Client: What is the target, and where is the site?

Consultant: It is a nuclear transport factor 2 family protein from a Chloroflexota bacterium. The site spans a helix, neighbouring strands and loops.

Client: Here is the target sequence: MPIDEQELIDLQNDWMDAWQRQDRARLEVILAPEFTLTSARTDQLVDRAEWLRLLDAVKAESFAYSEFRIDVFGDAAVVRSRLTQVATVGDQRWDATFALTDVWIRRHGRWQVVARHSSNPPSQAFTD

And here is my starting nanobody: EVQLVESGGGLVQAGGSLRLSCVASGITKLSLLLAWYRQPPGNERDWVATIFLDGIKYADSVKGRFTVSRDNAKNTLYLQMNSLEPEDTATYYCWDSLNKIWGQGTLVTVSS

Folding the sequences together gives this model.
Amino acid sequence: MPIDEQELIDLQNDWMDAWQRQDRARLEVILAPEFTLTSARTDQLVDRAEWLRLLDAVKAESFAYSEFRIDVFGDAAVVRSRLTQVATVGDQRWDATFALTDVWIRRHGRWQVVARHSSNPPSQAFTD
Amino acid sequence: EVQLVESGGGLVQAGGSLRLSCVASGITKLSLLLAWYRQPPGNERDWVATIFLDGIKYADSVKGRFTVSRDNAKNTLYLQMNSLEPEDTATYYCWDSLNKIWGQGTLVTVSS
């Protein structure tokens, strides 16, 4: 596996590990200042500050990535994956799988994520 | 200051339908984490449904009958209630989990 691809896989896991530990300082290193998120059911852009506020209401209990596909274009990369997460959201337990596309940019010798798109996998409903 | 105002409640016969709205003001866009709760007369507030990004989760008692949606252009959360039963009689509240704000509530009465 090329070095950049392994580094990006490690960063994907570091991101969710920091999210699970609620490590805001580490999340602010991994997330680019320009970070935005979109999803299949919202037509609004979620910015970095809004995404970080989710730490106040979401407690991730476990996660697992699978099906990594990584395309590196110099100092840009597109990472596709599946993420299964168990979390407490508000006062409810959520067990969900997401199909993810993440865009990373390398600046000043380090990768930061600049965008995430999240959707349901074609064969799985969210509402169960 | 962020405020949530529910509307669309009323009296409906069993088997009927209602659509509730929750309009958010004092913000430019809806919170990422919104929910519907209901309080039956003389009882505690019960969770109905949550919308979180593109995920929606429902209480077992309403699954298949109720549908949550959001319209970000109108800063509005909706609850479509179909096949209503007398047990659905309650004051319905919207809840913003991130800003920790309840709406004022809208009364739904389902008669047999």
């Amino acid at each position: 596996m090329p070095i950049d691809e392994q580094e990006l896989i490690d960063l994907q896991n570091d991101w969710m590990d920091a999210w699970q530990r609620q490590d805001r300082a580490r999340l602010e290193v991994i997330l680019a200042p320009e970070f935005t998120l979109t999803s299949a059911r919202t037509d609004q852009l979620v910015d970095r500050a809004e995404w970080l506020r989710l730490l106040d209401a979401v407690k991730a209990e476990s996660f697992a990535y699978s099906e990594f596909r990584i395309d590196v274009f110099g100092d840009a990369a597109v990472v596709r994956s599946r993420l299964t997460q168990v979390a407490t959201v508000g006062d409810q337990r959520w067990d969900a799988t997401f199909a993810l596309t993440d865009v990373w940019i390398r600046r000043h010798g380090r990768w930061q994520v600049v965008a995430r798109h999240s959707s349901n996998p074609p064969s799985q409903a969210f509402t169960d | 200051e962020v405020q949530l105002v529910e509307s669309g409640g009323g009296l409906v016969q069993a088997g009927g339908s209602l659509r509730l709205s929750c309009v958010a003001s004092g913000i430019t866009k809806l919170s990422l984490l919104l929910a519907w709760y209901r309080q039956p007369p003389g009882n505690e507030r019960d969770w109905v449904a949550t919308i979180f990004l593109d995920g929606i989760k429902y209480a077992d008692s309403v699954k298949g009958r109720f549908t949550v949606s959001r319209d970000n252009a109108k800063n509005t959360l909706y609850l479509q209630m179909n096949s209503l039963e007398p047990e659905d009689t309650a004051t319905y509240y919207c809840w913003d989990s991130l800003n920790k704000i309840w709406g004022q509530g809208t009364l739904v009465t389902v008669s047999s």

Consultant: Numbering runs sequentially along each chain, without an antibody scheme. All structures and binding changes here are computed, not measured.

Client: Swaps are always in the nanobody. Its CDR3 residue Leu98 rests against target Arg53 and Leu54. Briefly: tryptophan in place of Leu98 and binding?

Consultant: Predicted to impair it. The ring adds target Glu50, but binder Leu32 loses that same contact, suggesting competition for space.

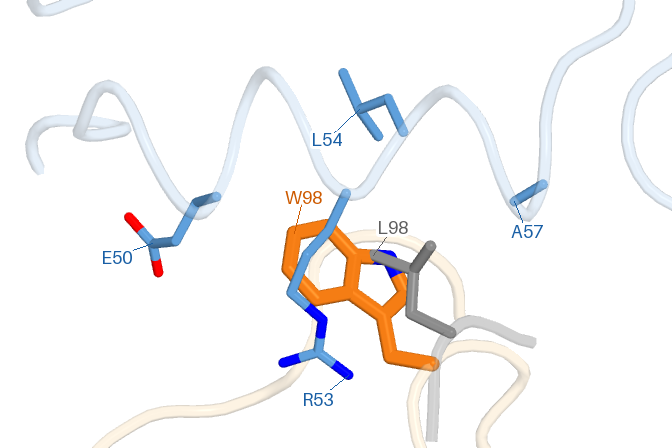
Tryptophan in place of Leu98 near target Glu50, Arg53 and Leu54, with the old side chain gray, the new orange and the target blue. Dashes in these pictures mark polar contacts in a single prediction; some don't hold up in repeat predictions, and the text doesn't count them.

Client: Asn99 hydrogen-bonds to target Arg53. I'm curious whether tryptophan in place of Asn99 holds the target more firmly.

Consultant: No, less firmly in the model. Tryptophan lies against the arginine, but both that hydrogen bond and one from binder Leu98's backbone disappear. Packing apparently cannot replace them.

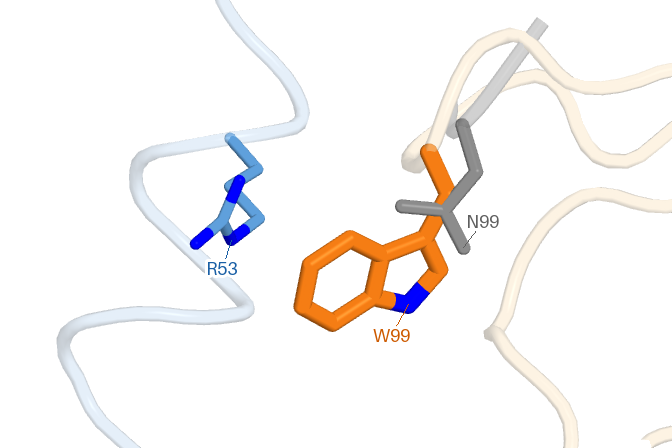
Tryptophan in place of Asn99, beside target Arg53.

Client: In CDR2, Thr50 sits against target Trp94, which Gly55 only grazes. Does leucine in place of Thr50, with alanine in place of Gly55, strengthen binding?

Consultant: No, predicted binding gets much weaker. Alanine meets Trp94, while leucine contacts target Val89 instead and binder Phe52 loses Val89. The hydrophobic cluster may be disturbed, though neither swap is isolated.

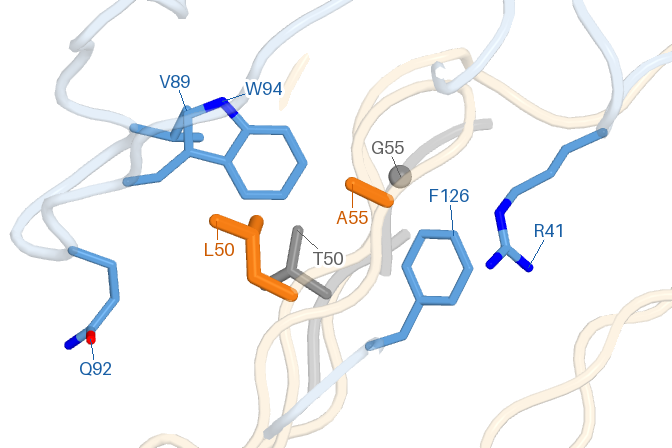
Leucine in place of Thr50 and alanine in place of Gly55, near target Val89 and Trp94.

Client: Lys57 touches target Trp94 and hydrogen-bonds to target Arg93's backbone. Verdict on phenylalanine in place of Lys57, plus tryptophan in place of Gly55?

Consultant: Detrimental, as modelled. Tryptophan reaches target Phe98, Ser118 and Asn120. Phenylalanine keeps Trp94 but drops the backbone bond, which may outweigh those gains.

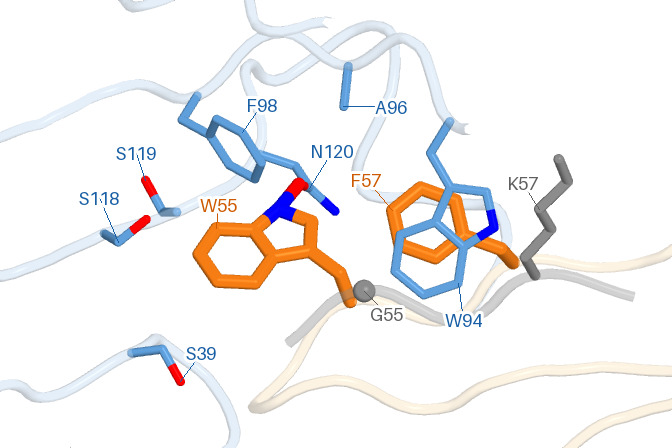
Tryptophan in place of Gly55 and phenylalanine in place of Lys57, near target Trp94, Phe98 and Asn120.

Client: Ser97 in CDR3 hardly reaches target Ala57. Would ordering tyrosine in place of Ser97 give me a better binder?

Consultant: Yes, a better one by prediction, and this candidate becomes the current lead. Tyrosine covers target Val89 and hydrogen-bonds to target Gln92, which also gains a bond from binder Thr50. A ring with a polar tip seems to suit this mixed surface.

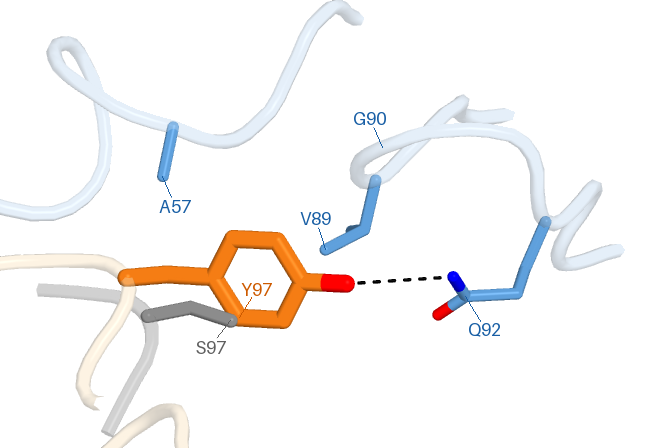
Tyrosine in place of Ser97, near target Val89 and Gln92.

Client: Gly55 skims target Arg41 and Trp94, and Lys100 skims target Asp56. Should I expect isoleucine in place of Gly55, with glycine in place of Lys100, to boost binding?

Consultant: No, expect a decline. Isoleucine nestles against target Trp94 and Phe98, while glycine makes no lasting contact. Losing a positive charge near Asp56 could be the cost.

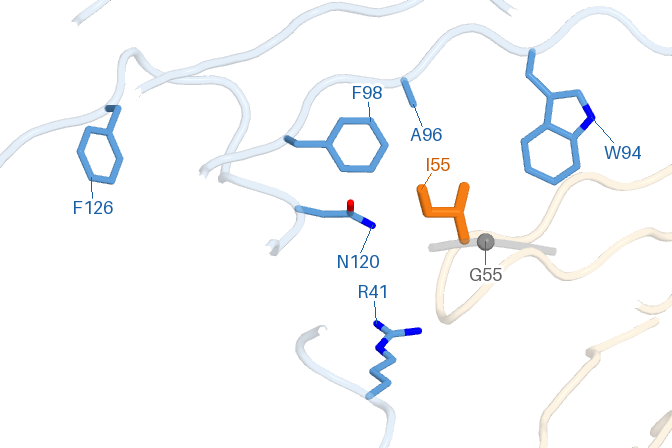
Isoleucine in place of Gly55, near target Trp94 and Phe98.

Client: Briefly: tyrosine in place of the barely engaged Gly55, glutamine in place of Tyr97 with its target Val89 and Gln92 contacts, and binding?

Consultant: The pair is predicted to impair it. The new tyrosine touches target Trp94 and Phe98 and bonds to target Ser118. Glutamine gives up both of Tyr97's contacts, a plausible cause.

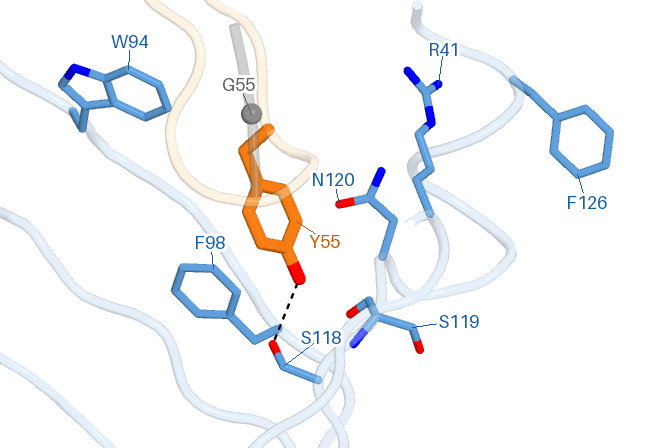
Tyrosine in place of Gly55, near target Trp94, Phe98 and Ser118.

Client: Thr50 now engages target Gln92 and Trp94, and Leu98 still meets target Arg53 and Leu54. I'd appreciate your insight: does isoleucine in place of Thr50, with methionine in place of Leu98, bind more firmly than the current lead?

Consultant: No, far less firmly in the prediction. Methionine preserves leucine's contacts. Isoleucine keeps both neighbours but has no hydroxyl, and Gln92 loses its bonds to binder positions 50 and 97. I suspect that polar network matters.

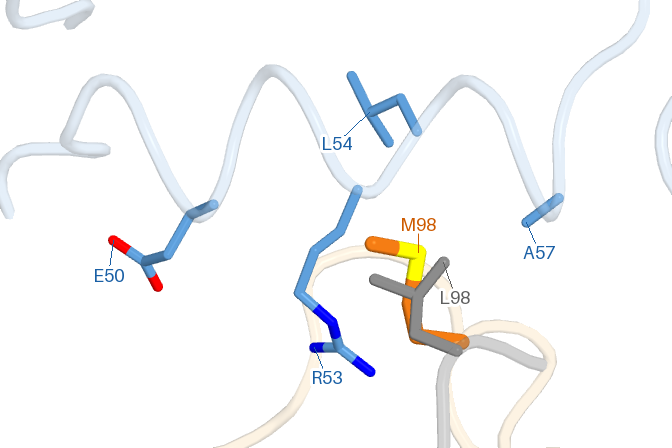
Methionine in place of Leu98, near target Arg53 and Leu54.

Client: Does phenylalanine in place of that same helix-facing Leu98, with tryptophan in place of the barely engaged Gly55, strengthen binding?

Consultant: No, computed binding gets weaker. Phenylalanine adds target Ala57, and tryptophan reaches target Phe98 and Ser118. Both bonds to target Gln92 vanish, however, so the added bulk may shift the nanobody.

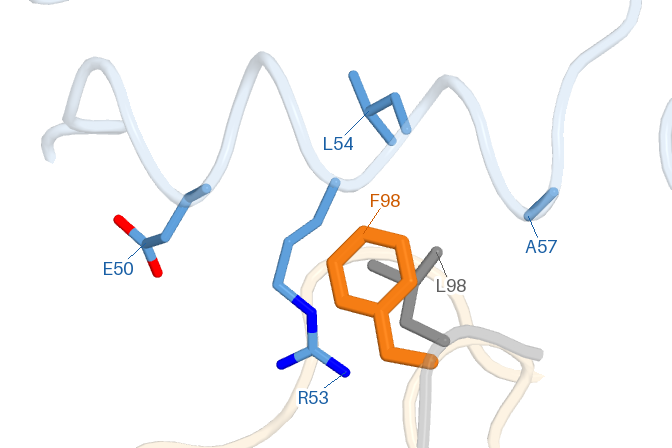
Phenylalanine in place of Leu98, near target Arg53, Leu54 and Ala57.

Client: Leu33 in CDR1 contacts target Val89. Verdict on alanine in place of both Leu33 and the lightly touching Gly55?

Consultant: Predicted to be detrimental. Ala55 meets target Trp94, but Ala33 loses Val89 and only brushes target Ala57, perhaps leaving a gap.

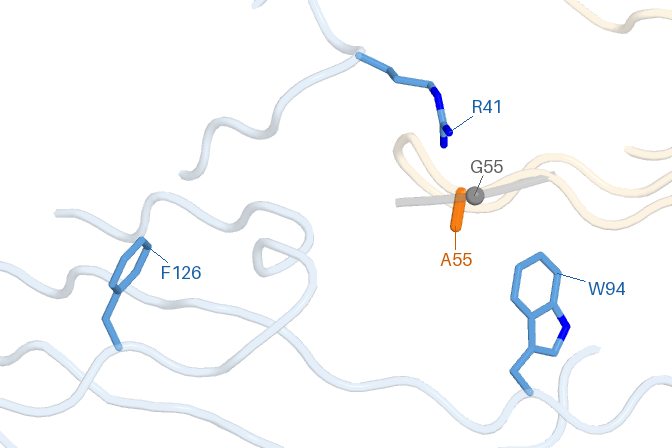
Alanine in place of Gly55, near target Arg41 and Trp94.

Client: Next to Leu33, Leu32 touches target Val46, Glu50 and Leu54. Would ordering valine in place of Leu32 and tryptophan in place of Leu33 give me a better binder?

Consultant: No, a much worse one in the model. Valine retains only Glu50. Tryptophan spreads over target Ala57, Val58, Val89 and Gly90, while binder Tyr97 loses Val89 and Gln92. Lost packing and crowding probably combine.

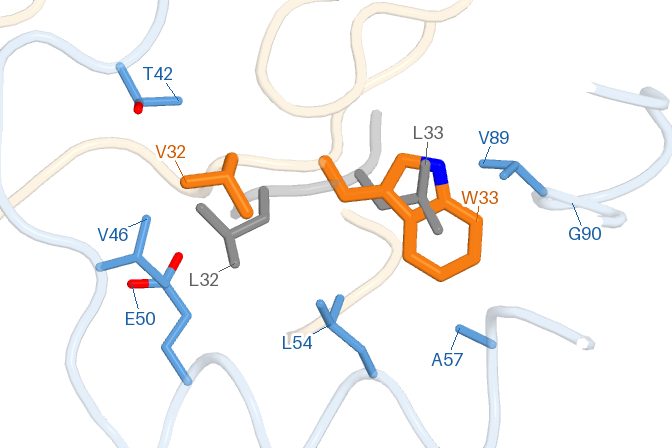
Valine in place of Leu32 and tryptophan in place of Leu33, near target Val46, Glu50 and Val89.

Client: Leu53 in CDR2 contacts target Leu37 and Ser39, while Gly55 still contributes little contact. Should I expect a boost from isoleucine in place of Leu53 and methionine in place of Gly55?

Consultant: Yes, a boost is predicted, and both swaps join the current lead. Isoleucine makes only glancing contacts, methionine settles against target Trp94 and Phe98, and binder Asp54 gains contacts with target Arg41 and Thr42. A flexible hydrophobic chain may fit those rings well, though the credit belongs to the pair.

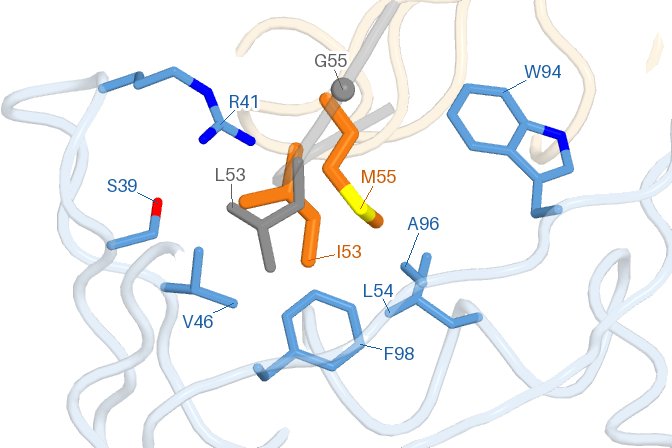
Isoleucine in place of Leu53 and methionine in place of Gly55, near target Ser39, Trp94 and Phe98.

Client: Ile56 just brushes target Trp94. Briefly: threonine in place of Ile56 and binding?

Consultant: Essentially no predicted effect, so isoleucine stays. Threonine is equally peripheral, which probably explains it.

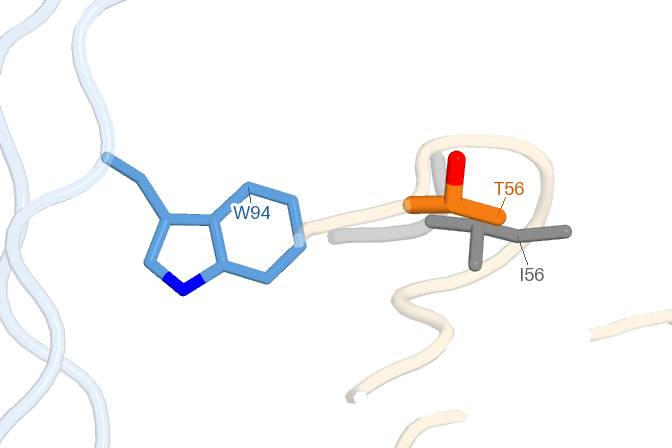
Threonine in place of Ile56, near target Trp94.

Client: Asp54 hydrogen-bonds to target Ser39 and the backbone of target Ala40 and Arg41. I'm curious whether serine in place of Asp54, with phenylalanine in place of Leu33 beside target Val89, binds more firmly.

Consultant: No, much less firmly, as modelled. Serine keeps Ser39 and Ala40 but loses Arg41, along with the negative charge beside it. Phenylalanine adds target Ala57 and Val58 and may be too bulky. Either could be responsible.

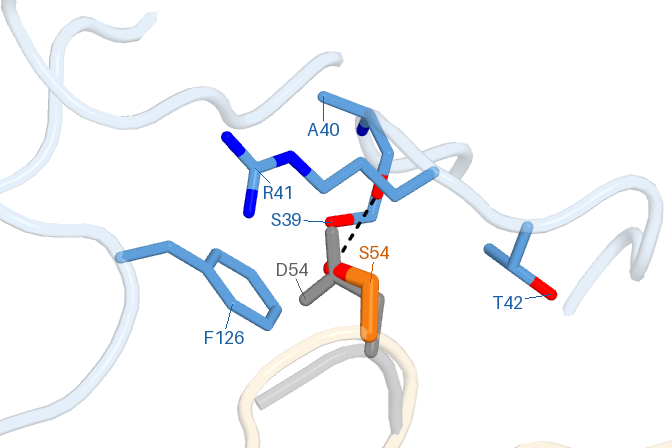
Serine in place of Asp54, near target Ser39, Ala40 and Arg41.

Client: At those same two positions, does histidine in place of Asp54, with valine in place of Leu33, strengthen binding?

Consultant: No, predicted binding stays about the same, and neither is kept. Histidine merely leans on target Ser39, and valine scarcely touches target Val89. The contacts don't explain why losing aspartate's bonds is tolerated.

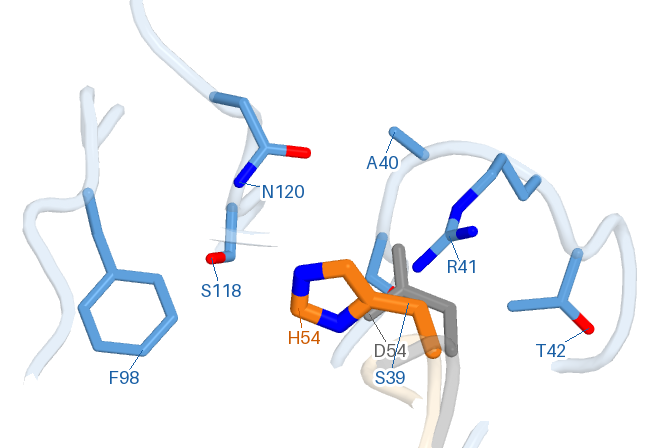
Histidine in place of Asp54, near target Ser39 and Arg41.

Client: Phe52 in CDR2 touches target Leu54, Val58, Val89 and Trp94, sharing Val89 with Leu33. Verdict on leucine in place of Phe52 and valine in place of Leu33?

Consultant: Beneficial in the prediction, so both are kept. Leucine retains Val58 and Trp94, valine meets target Ala57, and binder Tyr97 adds target Gly90. Two smaller side chains may let the surfaces settle together, though neither is tested alone.

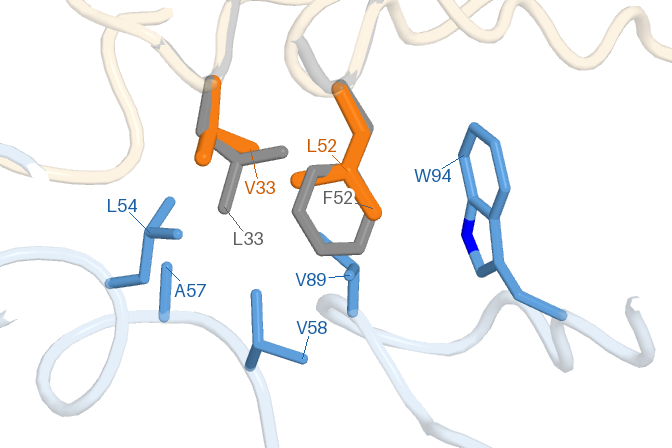
Leucine in place of Phe52 and valine in place of Leu33, near target Ala57, Val58 and Trp94.

Client: Which design is best overall?

Consultant: That candidate, carrying Val33, Leu52, Ile53, Met55 and Tyr97. It is predicted to bind far better than the start, with a confidently modelled interface.

Its sequence is: EVQLVESGGGLVQAGGSLRLSCVASGITKLSLVLAWYRQPPGNERDWVATILIDMIKYADSVKGRFTVSRDNAKNTLYLQMNSLEPEDTATYYCWDYLNKIWGQGTLVTVSS

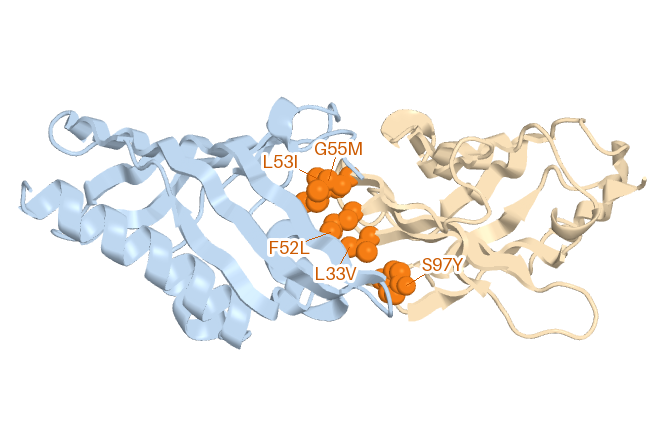
The final complex, with the target pale blue, the binder pale orange and side chains that differ from the start as orange spheres.

Client: So what does this target want?

Consultant: The predictions favor moderately sized hydrophobic side chains at binder positions 32, 33, 52 and 98, facing the target's helix and adjoining surface, and methionine at 55 against target Trp94 and Phe98. Tyrosine at 97, covering target Val89 and sharing Gln92 with binder Thr50, is the only gain traced to a single swap.

Around these sit polar contacts: binder Lys29 forms a salt bridge with target Glu50, Lys57 bonds to target Arg93's backbone, and Asp54 grips the target from Ser39 to Thr42, although histidine is tolerated there alongside Val33.

The predictions disfavor tryptophan at 98 or 99. Less certainly, because those swaps come in pairs, they argue against aromatics at 33 or 55, shortening Leu32, and making Thr50 hydrophobic. Extra contacts seem to count for little when they displace existing ones.